Mutations in an antibody Fv modelled against a multi-ubiquitin domain-containing protein

The target was a multi-ubiquitin domain-containing protein from Bacillota, possibly a single domain of it: MNDHVKETRYYVNGEPYDAMRHKLTVREILEIAGLTPVEDYRLIRENGNKEFTDYNEEVPISKNESFMALYKGVTPTSWR

Starting Fv, numbered sequentially along each chain: VH: EVQLLESGGDLIQPGGSLRLSCAASGVTISDYGMSWVRQAPGKGLEWVSIIYASGLTQYADSVKGRFTISRDNSKNTLYLQMHSLRAEDTAVYYCARGGGFNYMDVWGKGTTVTVSS VL: DIVMTQSPSFLSASVGDRVTITCRASQGNSRLRAWYQQKPGKAPKLLIQAFNRLASGVPSRFSGSGSGTEFTLTISSLQPEDFATYYCQQFYLNRWTFGQGTKVEIK

Here is the predicted structure of the unmutated complex.
Amino acid sequence: MNDHVKETRYYVNGEPYDAMRHKLTVREILEIAGLTPVEDYRLIRENGNKEFTDYNEEVPISKNESFMALYKGVTPTSWR
Amino acid sequence: EVQLLESGGDLIQPGGSLRLSCAASGVTISDYGMSWVRQAPGKGLEWVSIIYASGLTQYADSVKGRFTISRDNSKNTLYLQMHSLRAEDTAVYYCARGGGFNYMDVWGKGTTVTVSS
Amino acid sequence: DIVMTQSPSFLSASVGDRVTITCRASQGNSRLRAWYQQKPGKAPKLLIQAFNRLASGVPSRFSGSGSGTEFTLTISSLQPEDFATYYCQQFYLNRWTFGQGTKVEIK
């Protein structure tokens, strides 16, 4: 009946976003959340605790999907 | 000292086309989300479009299908291609850098677009 | 549609006054909120990011606060250079939405 393209609500660190496509890359998810440079962050799907290590991987966005983005958080020099 | 300088604003008739440019210095724009924000005379600010570092683009509903944001990384320049211009598109157009996609920490001086018969 | 409503739209104040500007979002309780200052003929300047964090170089007389759909900008002791128009902004559901502005004029 309807050609149905609906934005799907998802969350990153508790903030809501609407997905423009049914899949987004890890990079896109982090950029839209304002978490740049994206390489400084880990993205985890909370349901099942799946960590995405490939920033170019396309991630299906389920309704009300919740992600956690964690800063990798080590001073990169001299800490040994 | 990050600097953004817009150009290409003009007086144009309804239905016309224009391309705005934003030349950047002191920053590599391909590392950031870059936006266009406009301000109609005597009015407030209106977000128009963003291009993310990845190349992903988003548009305000009022311009979707008529405006195209792009960049040329070799020239460190952001563009806004505008088609099917309307009187309500009359505004000063600002180029802005996103300081984390959710706020705009560097702004250009603006370029004026006037759409009038 | 998300609407940001500032109160008041105009205010007249003297140097040294405490000024409070309120912004109400029709939707959203996001902490991704900002305040901008704009002087006539000039581009906006970021004052507050992440609803309560001062941008680099902004004097400490400016502060932000809020919760839920409402947030505020406070100027604790207004200075001559603070007479300007102030805009709130929210990023919510992939949209940058600005308030209509508050013009702060000399009394």

All structures and binding changes were predicted by computation, and none was measured in the laboratory.

The first trial tested VH G100L/VL S30E. VH Gly100 grazed target Gly34, and VL Ser30 hydrogen-bonded to target Glu15. Predicted binding was weaker, and the starting design remained the baseline. No reliable pose emerged, and the effects of added bulk and added charge could not be separated.

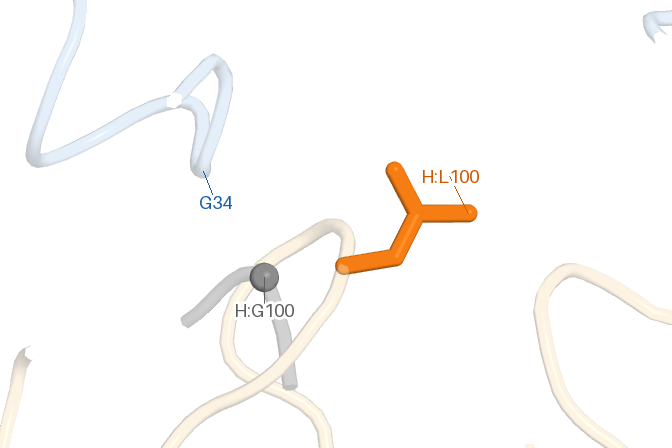
VH G100L near target Gly34, with the old side chain gray, the new one orange and target residues blue. Only one of the repeated predictions is pictured each time, with dashes for its possible hydrogen bonds; the discussion ignores those that don't recur across predictions.

Next came VL R31K/F91Y. The Arg31 backbone bonded to target Glu15, and Phe91 lay against target Tyr17. The pair was computed to be favorable and became the baseline. Both contacts persisted, while Tyr91 gained a hydrogen bond to the target Ile32 backbone and VH Asn102 one to the target Glu31 backbone. Adding a hydroxyl without sacrificing ring packing plausibly helped, although neither mutation was tested alone.

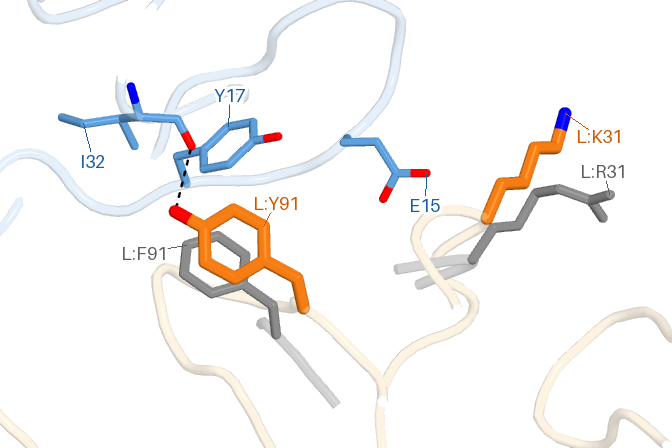
VL R31K/F91Y with target Glu15, Tyr17 and Ile32.

In VH Y52F/VL N94V, VH Tyr52 had rested on target Glu31 and Ile32, while VL Asn94 had touched target Tyr17 and bonded to the Asp18 backbone. The calculation strongly disfavored the pair, which was dropped. The complex could not be placed confidently. Valine lacks asparagine's hydrogen-bonding amide, a possible cause alongside the missing tyrosine hydroxyl.

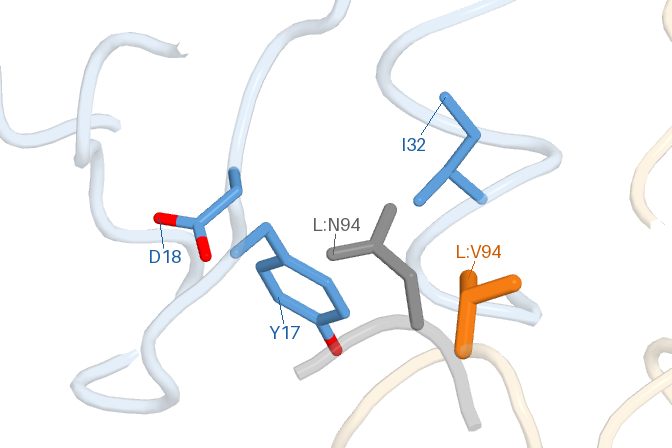
VL N94V overlaid on the baseline pose, with target Tyr17, Asp18 and Ile32.

VH G100L/F101Y was combined with VL L32H. VH Gly100 skimmed target Gly34, VH Phe101 made a backbone-to-backbone bond with Gly34 and packed against target Leu35, and VL Leu32 contacted target Glu15. Predicted binding was improved, and all three were carried forward. Tyr101 and His32 preserved their predecessors' contacts, and Leu100 lightly reached target Gly34, Leu35 and Tyr41. Histidine may suit the acidic neighbor better than leucine did. Leu100, rejected in the first trial, was evidently acceptable here.

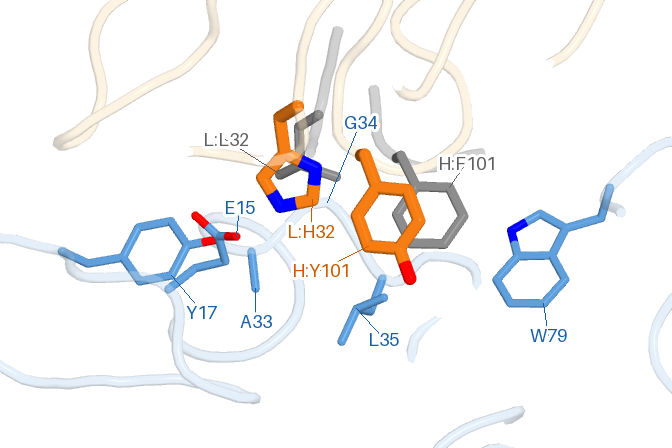
VH F101Y/VL L32H with target Glu15, Gly34 and Leu35.

VH Y103R/VL W96I replaced two aromatic residues that had no consistent target contact. Predicted binding was much weaker, so neither was kept. The new residues also stayed off the target. Contacts shifted elsewhere, with some gains, but VH Asn102 lost its bonds to the target Glu31 and Ile32 backbones and VL Ser30 its bond to target Glu15. Altered support for the loops may have been responsible.

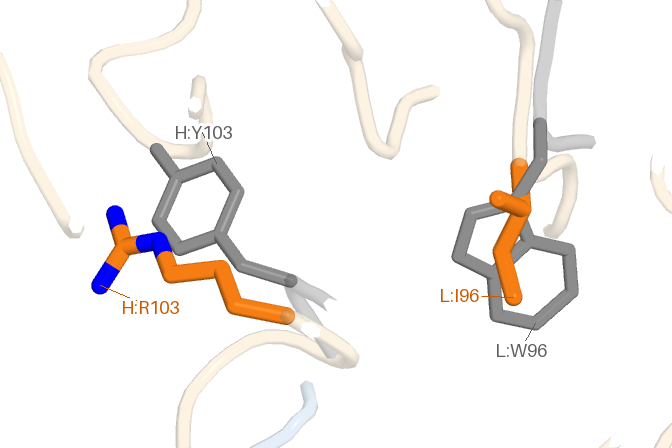
VH Y103R/VL W96I, with no target residue close enough to draw.

VH L56D/VL S30D introduced two aspartates. VH Leu56 had covered target Glu28 and Ile32, and VL Ser30 had bonded to target Glu15. This pair was expected to reduce affinity sharply and was discarded. The Fv adopted a different pose, with Asp56 forming a salt bridge to target Arg42 and Asp30 disengaged. Nearby target glutamates probably made the original site inhospitable to these charges.

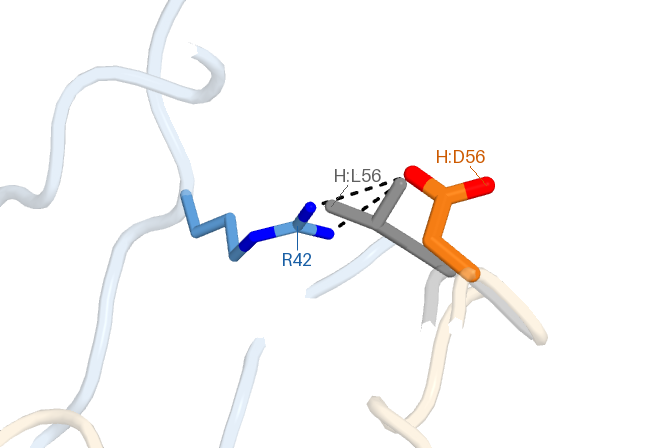
VH L56D with target Arg42, the earlier binder overlaid on the new pose.

VH Y101F/VL R53L altered VH Tyr101, which engaged target Gly34 and Leu35, and VL Arg53, which had no regular partner. Predicted binding was essentially unchanged, and the baseline stood. Phe101 reproduced both contacts, and Leu53 made no lasting ones. The hydroxyl at VH 101 therefore appeared dispensable.

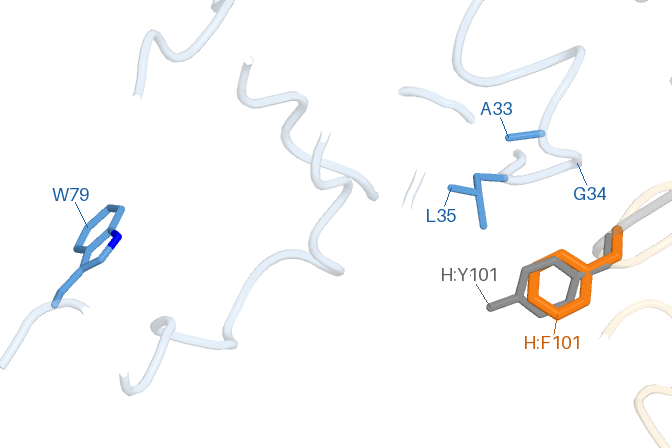
VH Y101F with target Gly34, Leu35 and Trp79.

Before VH N102R/VL R53K, VH Asn102 bonded to the target Glu31 and Ile32 backbones, and VL Arg53 lacked a stable contact. The mutations were computed to be unfavorable and were not retained. Arg102 merely leaned on target Gly34, Lys53 remained free, and VL Lys31 lost its backbone bond to target Glu15. Arginine was probably too long to reproduce the short amide's bonds.

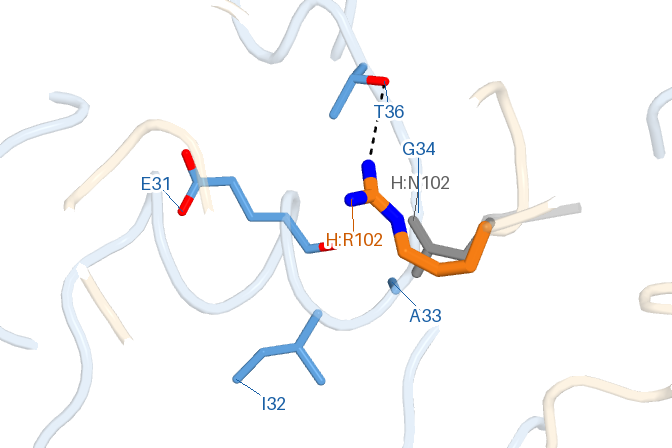
VH N102R with target Glu31, Ile32 and Gly34.

VH Y52P/S54Y/N102Y changed three residues that met target Glu31. Tyr52 and Asn102 also contacted target Ile32, while Ser54 bonded to Glu31 through both backbone and side chain and touched target Arg27. Predicted binding was greatly reduced, and the set was rejected. No dependable pose was found. Proline may have distorted the loop, or the new rings may have crowded the target helix.

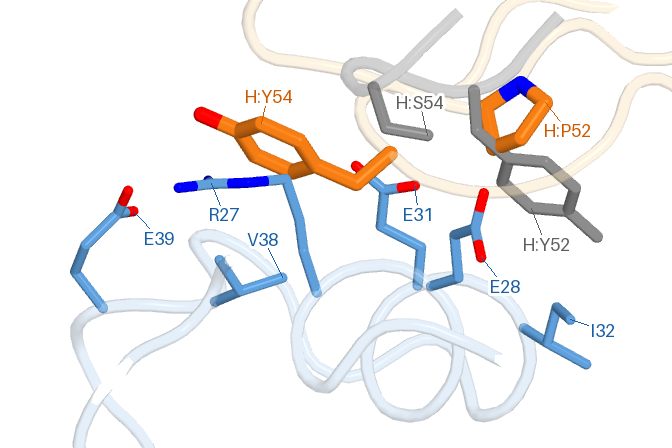
VH Y52P/S54Y overlaid on the baseline pose, with target Arg27, Glu31 and Ile32.

VH A53N/Y101W enlarged Ala53, which brushed target Glu31, and Tyr101, which sat at target Gly34 and Leu35. The pair was heavily disfavored by the calculation and set aside. Asn53 packed against Glu31, and Trp101 kept the earlier interactions, so the contacts did not explain the result.

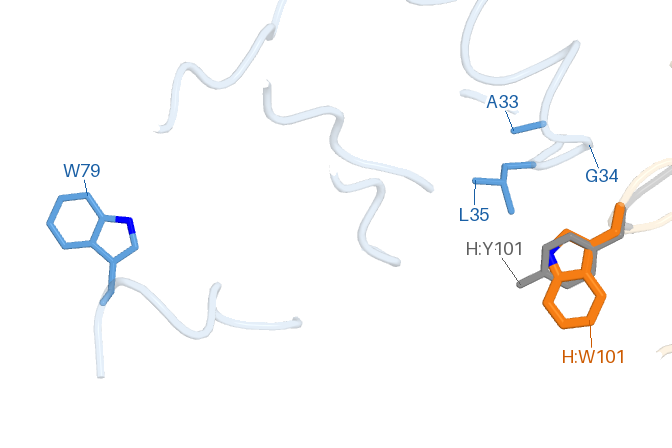
VH Y101W with target Gly34, Leu35 and Trp79.

For VH L100Y/VL Y91F, VH Leu100 had lightly touched target Gly34, Leu35 and Tyr41, and VL Tyr91 had bonded to the target Ile32 backbone. Predicted binding was weaker, leaving the baseline in place. Tyr100 grazed only Gly34, and Phe91 lay on target Tyr17 without the bond. This was consistent with a useful hydroxyl at VL 91, although Tyr100 could also have contributed.

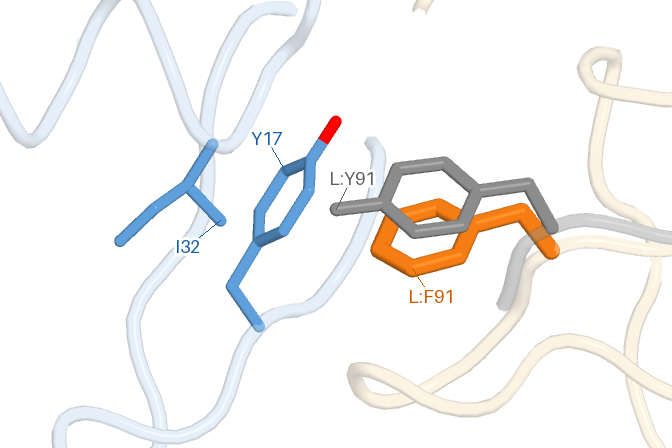
VL Y91F with target Tyr17 and Ile32.

VH L56R/Y101L exchanged Leu56, on target Glu28 and Ile32, and Tyr101, at target Gly34 and Leu35. The calculation found this highly unfavorable, and it was not adopted. The pose was uncertain. Arginine might have complemented Glu28, but poorer nonpolar packing at either position may have outweighed that.

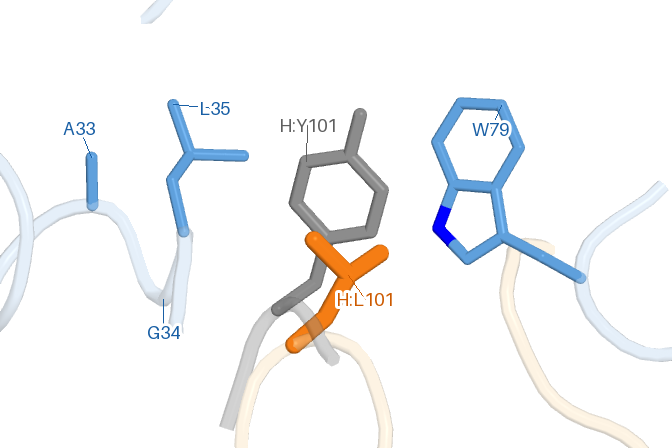
VH Y101L overlaid on the baseline pose, with target Gly34 and Leu35.

VH Y52A/G99Y was tested with VL R53E. VH Tyr52 lay across target Glu31 and Ile32, VH Gly99 skirted target Gly34 and Thr36, and VL Arg53 had no persistent contact. Predicted binding fell steeply, and the baseline was retained. No credible pose resulted. Removing one ring may have left a gap, and adding another at a glycine may have caused crowding.

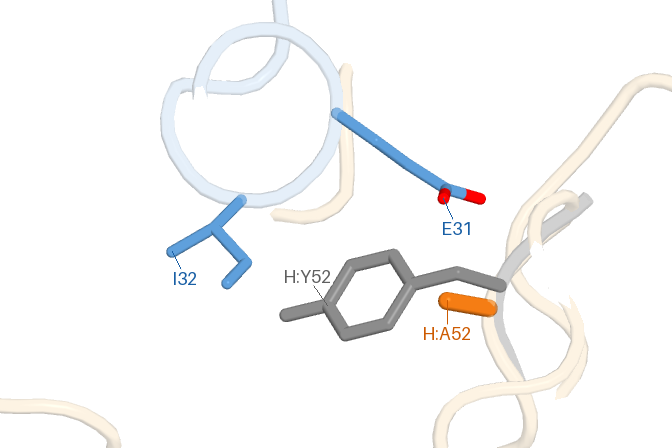
VH Y52A with target Glu31 and Ile32.

VL Y91R/Y92F replaced Tyr91, bonded to the target Ile32 backbone, and Tyr92, packed against target Pro16. The pair was expected to reduce affinity and was dropped. Phe92 still met Pro16, but Arg91 lay along target Tyr17 without the bond, and VH Ser54 lost contact with target Arg27. The missing bond at VL 91 again seemed a likely cause.

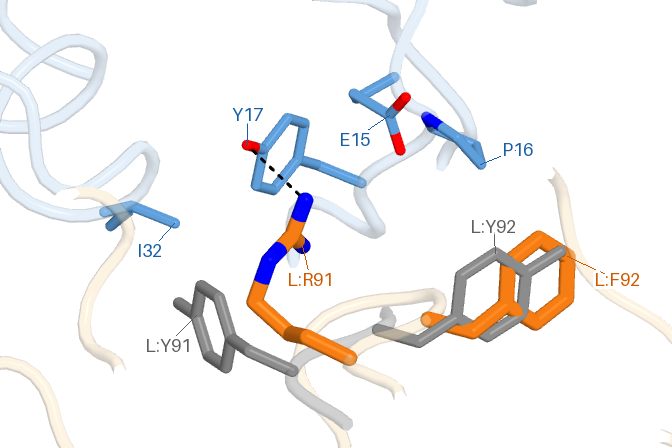
VL Y91R/Y92F with target Pro16, Tyr17 and Ile32.

VH L100F/Y101V was joined with VL N94M. VH Leu100 and Tyr101 lay at target Gly34 and Leu35, with Leu100 also grazing target Tyr41, and VL Asn94 touched target Tyr17 and bonded to the Asp18 backbone. Predicted binding was far weaker, and none was kept. The model gave no trustworthy pose, possibly reflecting loss of the ring at VH 101 or the amide at VL 94.

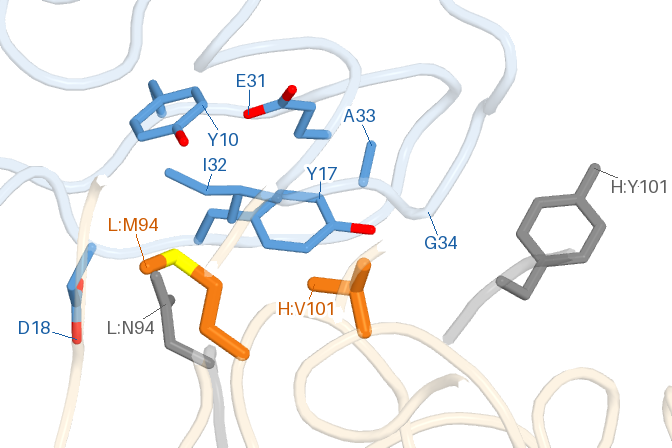
VH Y101V/VL N94M overlaid on the baseline pose, with target Tyr17, Asp18 and Gly34.

VH G98V/VL S30E changed VH Gly98, which had no steady partner, and VL Ser30, bonded to target Glu15. The calculation favored the pair, making it the baseline. Neither new residue engaged the target consistently. VL Asn29 took over Glu15 from VL residues 30 to 32, VH Asn102 gained packing on target Gly34, and VL Leu93 left target Arg9. Valine may have stiffened its loop, and the rearrangement may explain why Glu30 was accommodated here, unlike in the first trial.

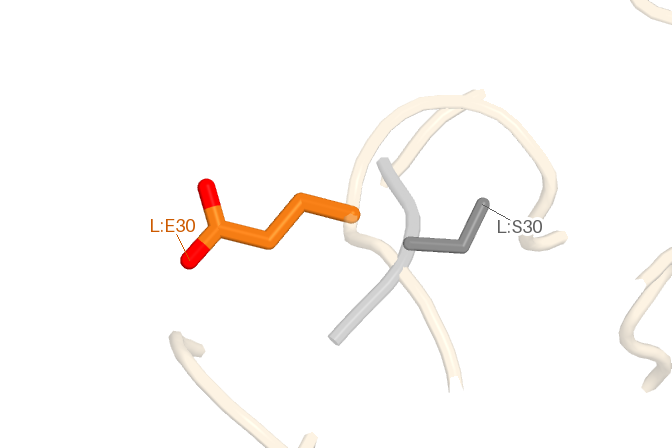
VL S30E, with the earlier binder overlaid on the new pose and no target residue close enough to draw.

VH Q58L/L100N was paired with VL W96I. VH Gln58 brushed target Ile32, VH Leu100 now rested on target Trp79, and VL Trp96 had no stable contact. The set was expected to enhance affinity and became the baseline. Asn100 bonded to target Tyr41 and the Thr36 backbone, while Leu58 and Ile96 stayed clear. VH Tyr52 traded packing on target Ile32 for a bond to the Glu31 backbone, VH Asn102 released target Ile32 and Gly34, and VL Leu93 reached target Arg9 and Tyr17. Asparagine's fit to these polar groups was a plausible, though not isolated, source of the gain. Acceptance of W96I suggested that Y103R had caused the earlier setback.

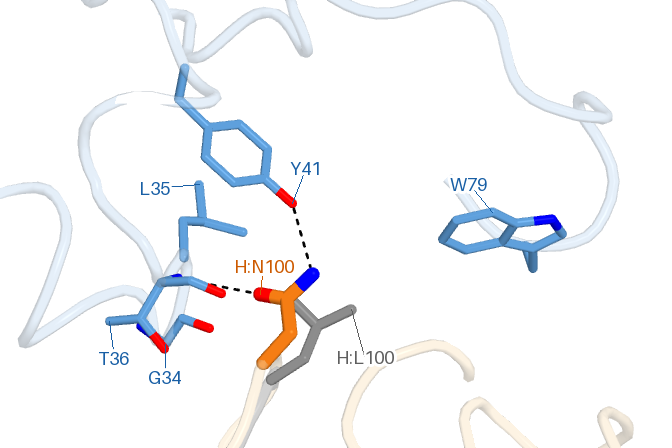
VH L100N with target Thr36, Tyr41 and Trp79.

VH S54E/G99Y altered Ser54, which touched target Arg27 and bonded twice to target Glu31, and Gly99, which skimmed target Thr36. Predicted binding was severely reduced, and the pair was rejected. No confident placement was obtained. Glu54 may have repelled Glu31, and Tyr99 may again have lacked room.

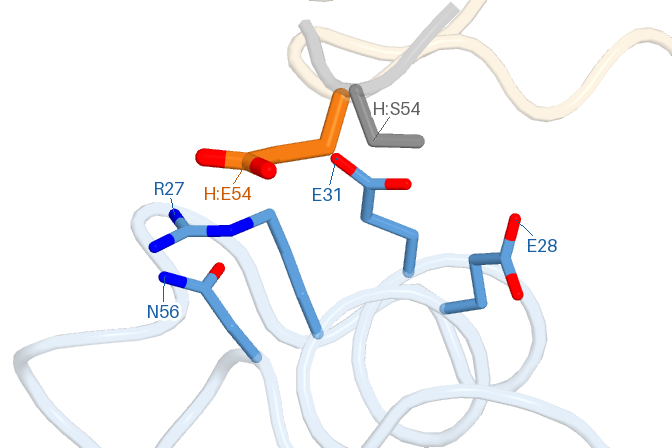
VH S54E overlaid on the baseline pose, with target Arg27, Glu28 and Glu31.

The best design carried VH Q58L/G98V/G100N/F101Y and VL S30E/R31K/L32H/F91Y/W96I. Its interface was modelled with confidence, and its predicted binding was much stronger than at the start: VH: EVQLLESGGDLIQPGGSLRLSCAASGVTISDYGMSWVRQAPGKGLEWVSIIYASGLTLYADSVKGRFTISRDNSKNTLYLQMHSLRAEDTAVYYCARVGNYNYMDVWGKGTTVTVSS VL: DIVMTQSPSFLSASVGDRVTITCRASQGNEKHRAWYQQKPGKAPKLLIQAFNRLASGVPSRFSGSGSGTEFTLTISSLQPEDFATYYCQQYYLNRITFGQGTKVEIK

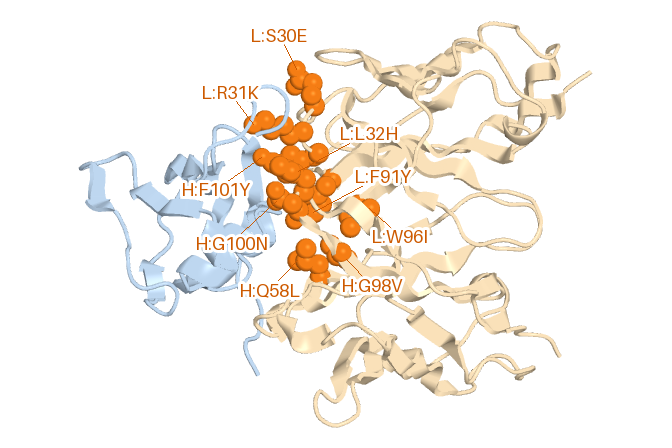
The final complex, with the target pale blue, the binder pale orange and side chains differing from the start as orange spheres.

Overall, the predictions favored uncharged side chains that combined packing with hydrogen bonds, often to the target backbone. The target helix at Arg27 to Ile32 suited aromatic VH Tyr52, small polar VH Ser54, nonpolar VH Leu56 and the hydroxyl-bearing ring of VL Tyr91. The target surface at Gly34 to Thr36 and Tyr41 suited asparagine at VH 100 and tyrosine or phenylalanine at VH 101. Along the target strand from Glu15 to Asp18, VL Asn29, Tyr92 and Leu93 supplied packing and VL Asn94 a hydrogen bond. In the final model, VL Lys31 and Arg53 also reached the target Arg80 backbone and Trp79, respectively.

The calculations argued against charges at VH 54 or 56, bulky residues at VH 99 or 102, aromatic rings at VH 100, and replacing VH Tyr52, VH Tyr103, VL Tyr91 or VL Asn94. Because every trial combined mutations, these preferences remained inferences, and several mutations fared differently in different company.